The target was acylphosphatase from Verrucomicrobiota.

Target sequence: MWVGGVEDWREKGQNCGMVAKRISYRGKVQGVGFRYSVRQIAEGFTISGHATNQPDGTVEVFLQGDREEVEGMEKEIGVSHLAGFIREANGKEVESVPGLKGFQIQ

Starting minibinder sequence: MPMVYNMFLEVVKELFPDILDSSLEPSENGEYYIIKLKLYDEGGKLQKIDVNTLKSDLEAMTKEQMKEKFRDVVAYS

All structures and binding changes described here were computed rather than measured.

## Variant 1: E28W+D50H

The first variant was E28W+D50H, which greatly worsened predicted binding. Binder loop residue Glu28 had rested against target Met1, while Asp50, in binder strand 3, had formed a salt bridge with target Lys21 and paired with the Gly91 backbone. The variant could not be placed reliably on the target, and the effects of the two mutations could not be separated.

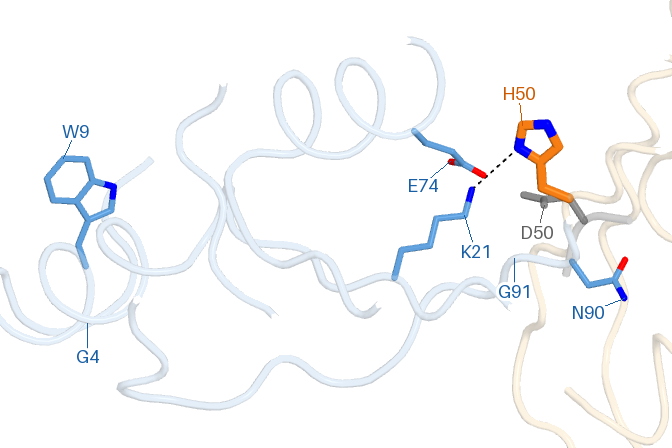
D50H near target Lys21, Glu74 and Gly91, with the old side chain gray, the new one orange and target residues blue. Only one of the repeated predictions is pictured each time, with dashes for its possible hydrogen bonds; the text follows the consensus of the predictions, so the two can differ.

## Variant 2: F16Y+S56E

When F16Y+S56E was tried, modelled binding rose, and both mutations were carried forward. In binder helix 2, Ser56 had lacked a stable partner, whereas Glu56 formed a salt bridge with target Arg87. Binder position 16 made no lasting contact in either form. The binder shifted, bringing its Val73 against target Asn90 and easing its Thr53 off target Glu88. The new charge pair was a plausible cause, although it was not isolated.

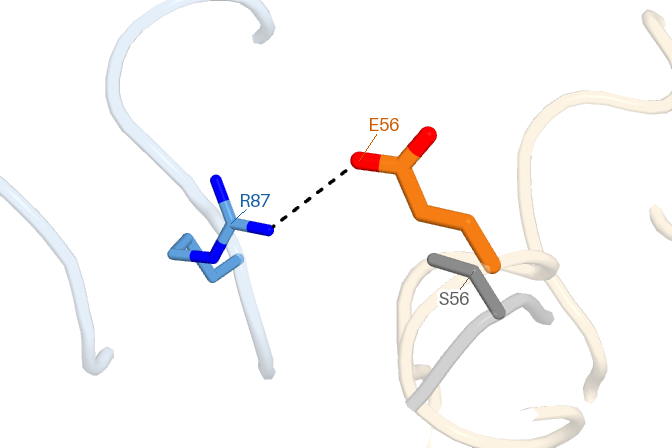
S56E beside target Arg87.

## Variant 3: K48H

For K48H, predicted binding strength shrank relative to the best design so far. Like the lysine, His48 in binder strand 3 lay against target Glu93 and hydrogen-bonded to its backbone. The mutation also removed a positive charge near target Arg67, so the contacts did not explain the loss.

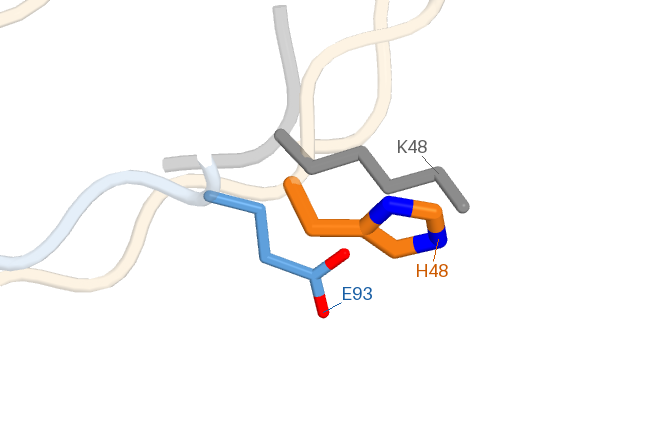
K48H beside target Glu93.

## Variant 4: Y32I+L54A

Y32I+L54A was classed as affinity-reducing in the prediction. Tyr32, in binder strand 2, had hydrogen-bonded to the target backbone at Ala83 and Ile86; isoleucine, lacking a hydroxyl, made no lasting contact. In binder strand 3, Ala54 kept the backbone bond to target Arg87 but lost leucine's packing against it. The binder also shifted, and either mutation could have contributed.

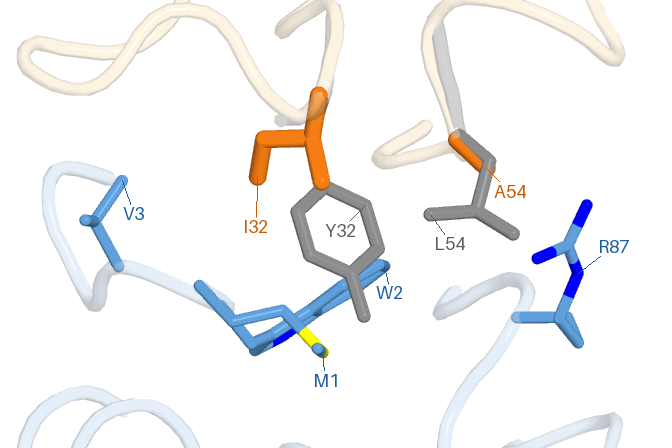
Y32I+L54A near target Met1, Trp2, Val3 and Arg87, with the earlier binder superimposed on the new pose.

## Variant 5: D50E+E56L

Incorporating D50E+E56L reduced predicted affinity. Binder Glu50 retained the salt bridge with target Lys21 and the backbone bond to Gly91, but no longer fitted against that glycine as the shorter aspartate had. Uncharged binder Leu56 lost the salt bridge with target Arg87. Both losses may have mattered.

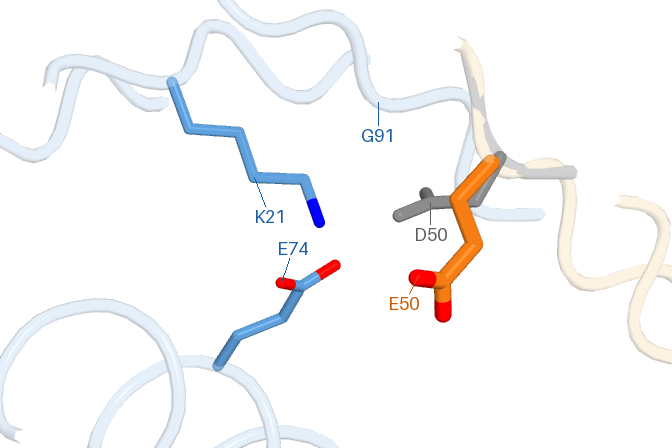
D50E among target Lys21, Glu74 and Gly91.

## Variant 6: E59D

The binding prediction for E59D was essentially no change, and the mutation was not kept. Neither acidic side chain at this site in binder helix 2 engaged the target consistently.

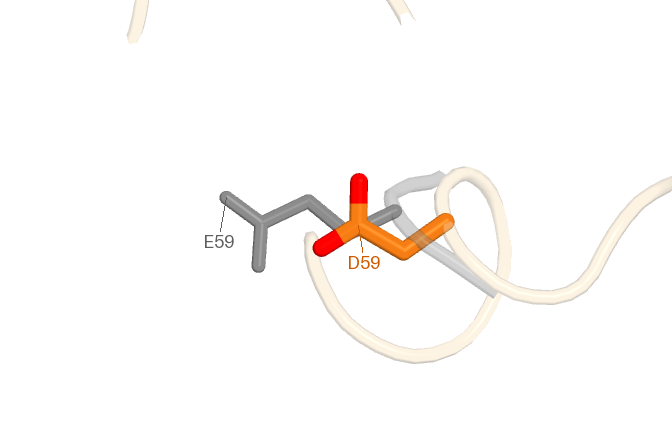
E59D, with no target residue near enough to be drawn.

## Variant 7: D21E+K69Y

Next came D21E+K69Y, which sharply worsened predicted binding. Asp21, in binder strand 1, had no stable target partner, whereas Lys69, in binder helix 3, had formed a salt bridge with target Glu88. That made K69Y the likelier cause, although the modelled complex was too uncertain to reveal new contacts.

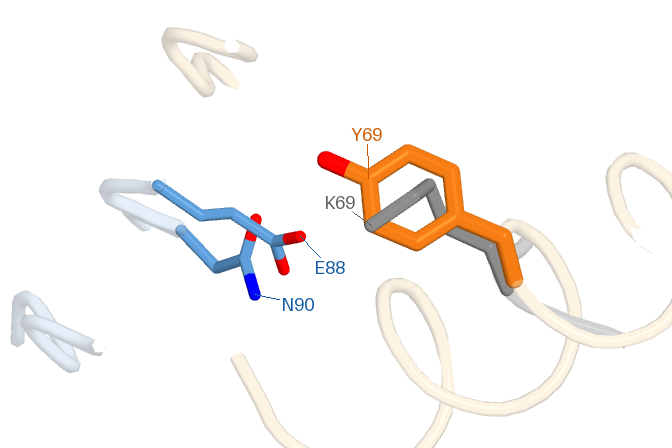
K69Y near target Glu88 and Asn90, with the variant superimposed on the earlier pose.

## Variant 8: K69Y

When K69Y was tried alone, modelled binding dropped steeply, again without a dependable binding arrangement. This mutation was therefore sufficient for a large loss. A bulky, neutral ring was probably a poor substitute for the lysine that had paired with target Glu88.

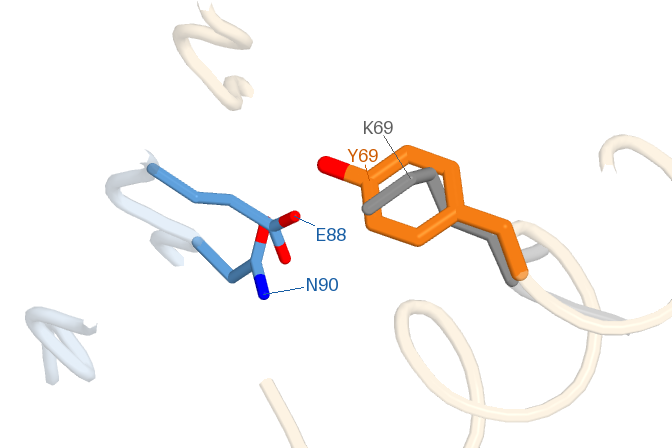
K69Y alone, overlaid on the earlier pose beside target Glu88 and Asn90.

## Variant 9: L54F+E56Q

For L54F+E56Q, computed binding strength declined. Binder Phe54 preserved leucine's backbone bond and packing with target Arg87, but neutral binder Gln56 lost the salt bridge to that arginine. As in variant 5, the missing charge offered an explanation, although a second mutation was present each time.

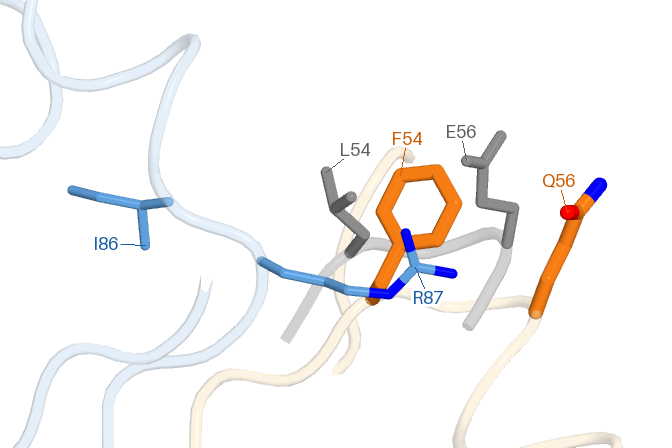
L54F+E56Q beside target Ile86 and Arg87.

## Variant 10: Y32L+V73A

Y32L+V73A was predicted to be affinity-reducing. Binder Leu32 only grazed target Ile86 and Arg87, without tyrosine's hydrogen bonds to the target backbone. In binder helix 3, the smaller Ala73 lost valine's contact with target Asn90. Binder Ile49 and Val51 also lost their packing against target Lys92 and Asn90, respectively, suggesting a looser interface.

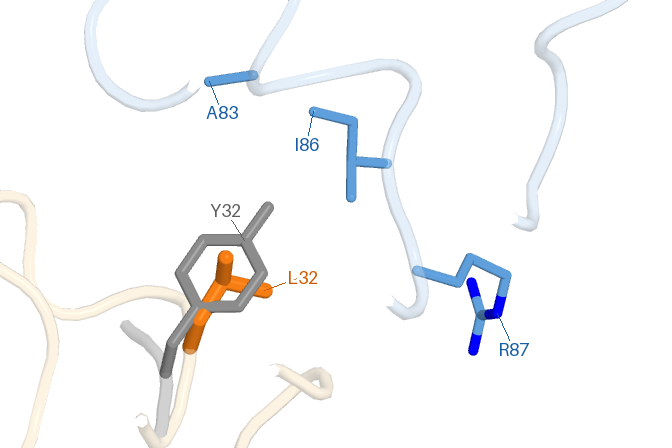
Y32L near target Ala83, Ile86 and Arg87.

## Variant 11: K48H+L54D

Incorporating K48H+L54D greatly reduced predicted affinity. Binder Lys48 and Leu54 had held strand 3 against target Glu93 and Arg87, respectively, through backbone bonds and packing. The variant yielded no trustworthy complex. Because K48H alone had cost less, L54D appeared to add to the damage.

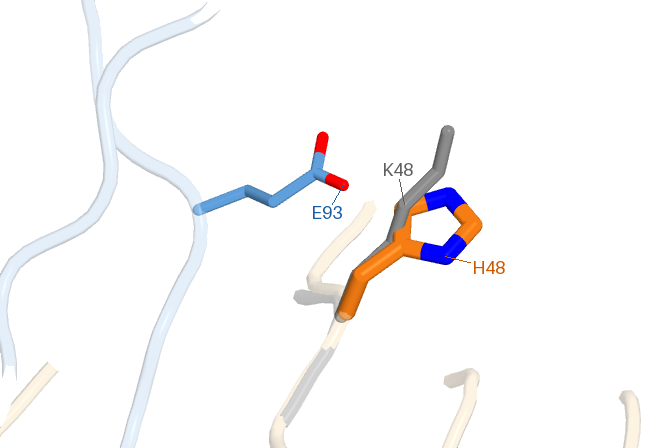
K48H beside target Glu93, with the variant overlaid on the earlier pose.

## Variant 12: T53I

The binding prediction for T53I was a gain, and the variant became the best design so far. Thr53, in binder strand 3, had only brushed target Arg87 and Glu88. Isoleucine settled against Glu88, and binder Lys69 now packed there too. The larger, nonpolar side chain probably covered the glutamate's hydrocarbon portion better while leaving its charged tip available.

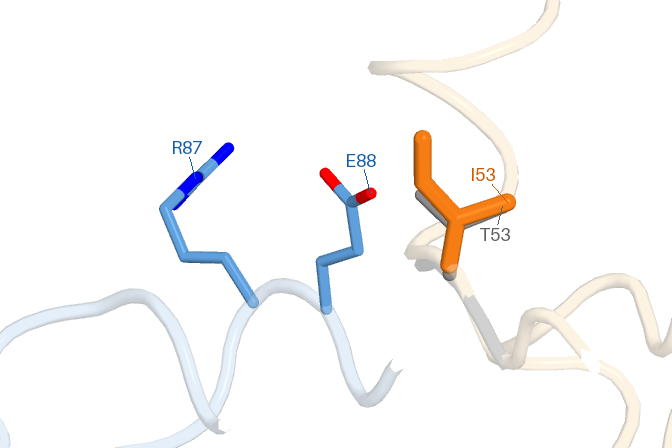
T53I beside target Arg87 and Glu88.

## Variant 13: K69H+S77P

The next variant was K69H+S77P, which improved predicted binding and was carried forward. Binder His69 stayed against target Glu88, replacing the salt bridge with a hydrogen bond and removing lysine's positive charge near target Arg26. At the binder's C-terminus, Ser77 had scarcely reached target Arg22 and Lys92, whereas the Pro77 backbone hydrogen-bonded to Arg22. Binder Val51 gained contact with target Glu88, while binder Lys48 lost its backbone bond to target Glu93. Reduced repulsion, a stiffer terminus or both could have accounted for the gain.

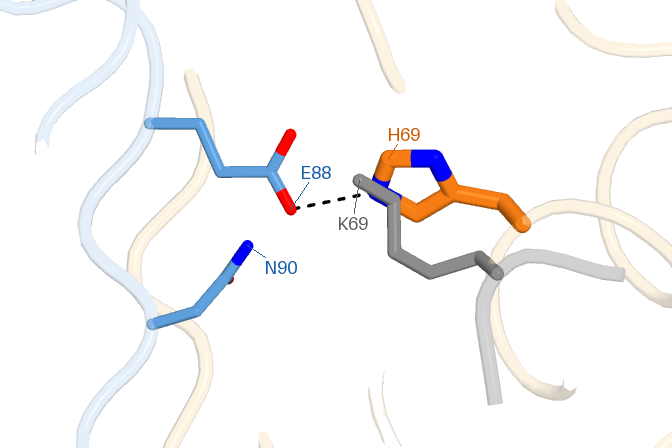
K69H beside target Glu88 and Asn90.

## Variant 14: L54W+H69K

When L54W+H69K was tried, modelled binding fell sharply. Binder Trp54 kept leucine's contacts with target Arg87 and added a hydrogen bond to the Ile86 backbone. Binder Lys69 regained its salt bridge with target Glu88, but binder Val51 lost contact there. The contacts did not readily explain so large a loss.

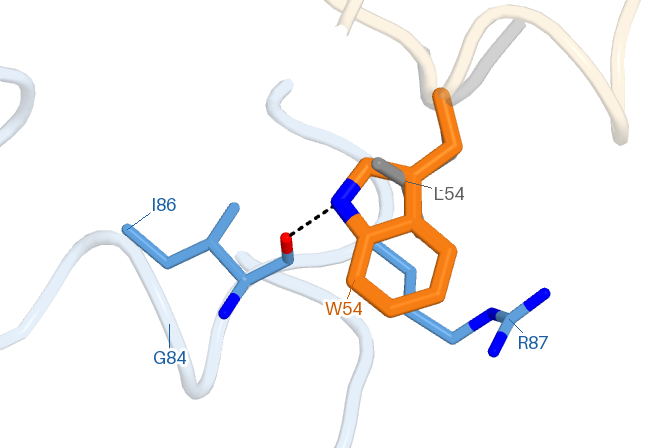
L54W near target Gly84, Ile86 and Arg87.

## Variant 15: H69F

For H69F, predicted binding strength shrank greatly. Binder Phe69 still lay against target Glu88 but could not supply histidine's hydrogen bond. Other losses included the salt bridge between binder Asp57 and target Arg26. Together with K69Y, this suggested that the site favored a nitrogen-bearing hydrogen-bond donor over a large aromatic ring.

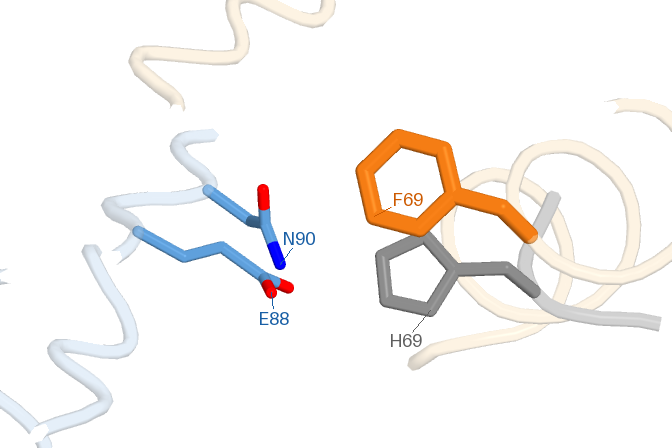
H69F beside target Glu88 and Asn90.

## Variant 16: M1D+Y76D

M1D+Y76D was predicted to be roughly affinity-neutral and was not kept. Binder position 1 had no lasting target contact before or after. In the binder's terminal loop, Asp76 kept its backbone bond to target Lys92 but lost tyrosine's packing against target Arg22 and hydrogen bond to Glu60. Those side-chain contacts seemed dispensable, unless M1D compensated.

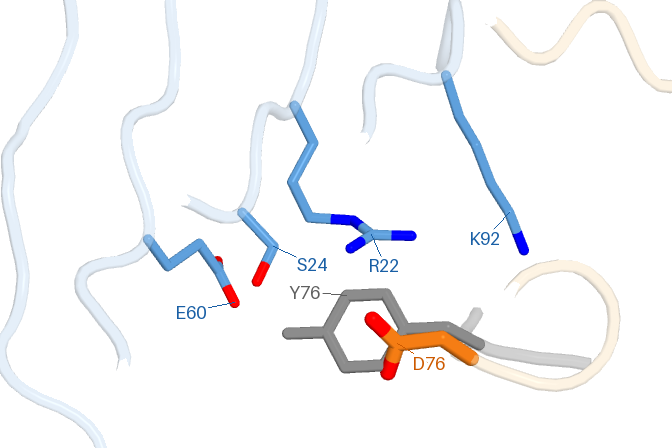
Y76D among target Arg22, Ser24, Glu60 and Lys92.

## Variant 17: L54D+D57I

Incorporating L54D+D57I reduced predicted affinity. Binder Asp54 kept leucine's contacts with target Arg87 and added a salt bridge to it. In binder helix 2, however, Ile57 merely rested against Arg87, giving up aspartate's salt bridges with target Arg26 and Arg87. Binder Tyr32 also lost its bonds to the target backbone. The negative charge appeared better placed at position 57, where it reached both arginines.

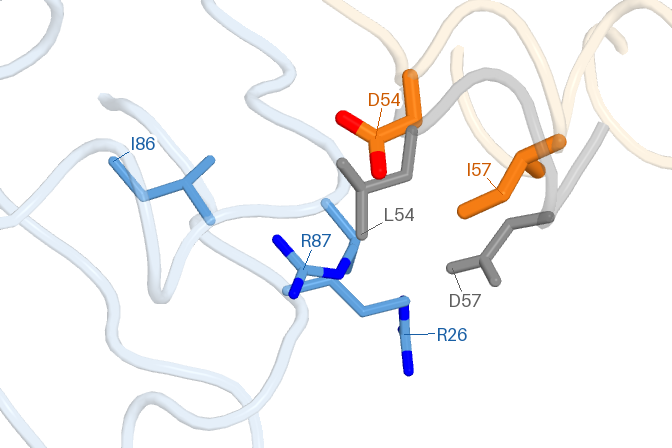
L54D+D57I near target Arg26, Ile86 and Arg87.

## Final design and target preferences

The best design overall was variant 13, which carried F16Y+T53I+S56E+K69H+S77P and was predicted to bind far better than the starting design, with a confidently modelled interface.

Final sequence: MPMVYNMFLEVVKELYPDILDSSLEPSENGEYYIIKLKLYDEGGKLQKIDVNILKEDLEAMTKEQMKEHFRDVVAYP

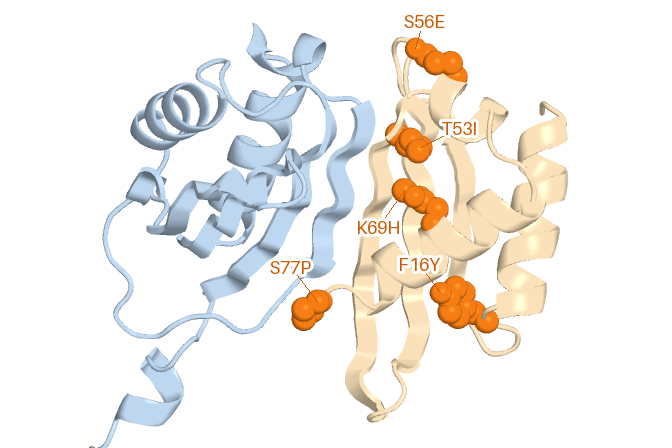
The final complex, with the target pale blue, the binder pale orange and side chains that differ from the start as orange spheres.

The predictions favored a binder strand whose backbone paired with target Gly91, Ala89 and Arg87 through binder positions 50, 52 and 54. Along it, aliphatic side chains covered the target: Ile49 at target Lys92, Val51 and Ile53 at target Glu88, and Leu54 at target Arg87. Binder Val73 added packing at target Asn90.

Around this strand, the favored design placed acids opposite basic residues, with binder Asp50 at target Lys21 and binder Asp57 at target Arg26 and Arg87. Binder Glu56 arrived with a gain, although its salt bridge was not among the final contacts. Hydrogen bonds came from binder Tyr32 to the target backbone, from binder His69 to target Glu88, and from the binder's C-terminal backbone to target Arg22 and Lys92.

The predictions most clearly disfavored phenylalanine or tyrosine at binder position 69 and histidine at 48. Aliphatic replacements for binder Tyr32, every replacement tried for Leu54, and removal of the acid at 56 or 57 also accompanied losses, although only in paired mutations.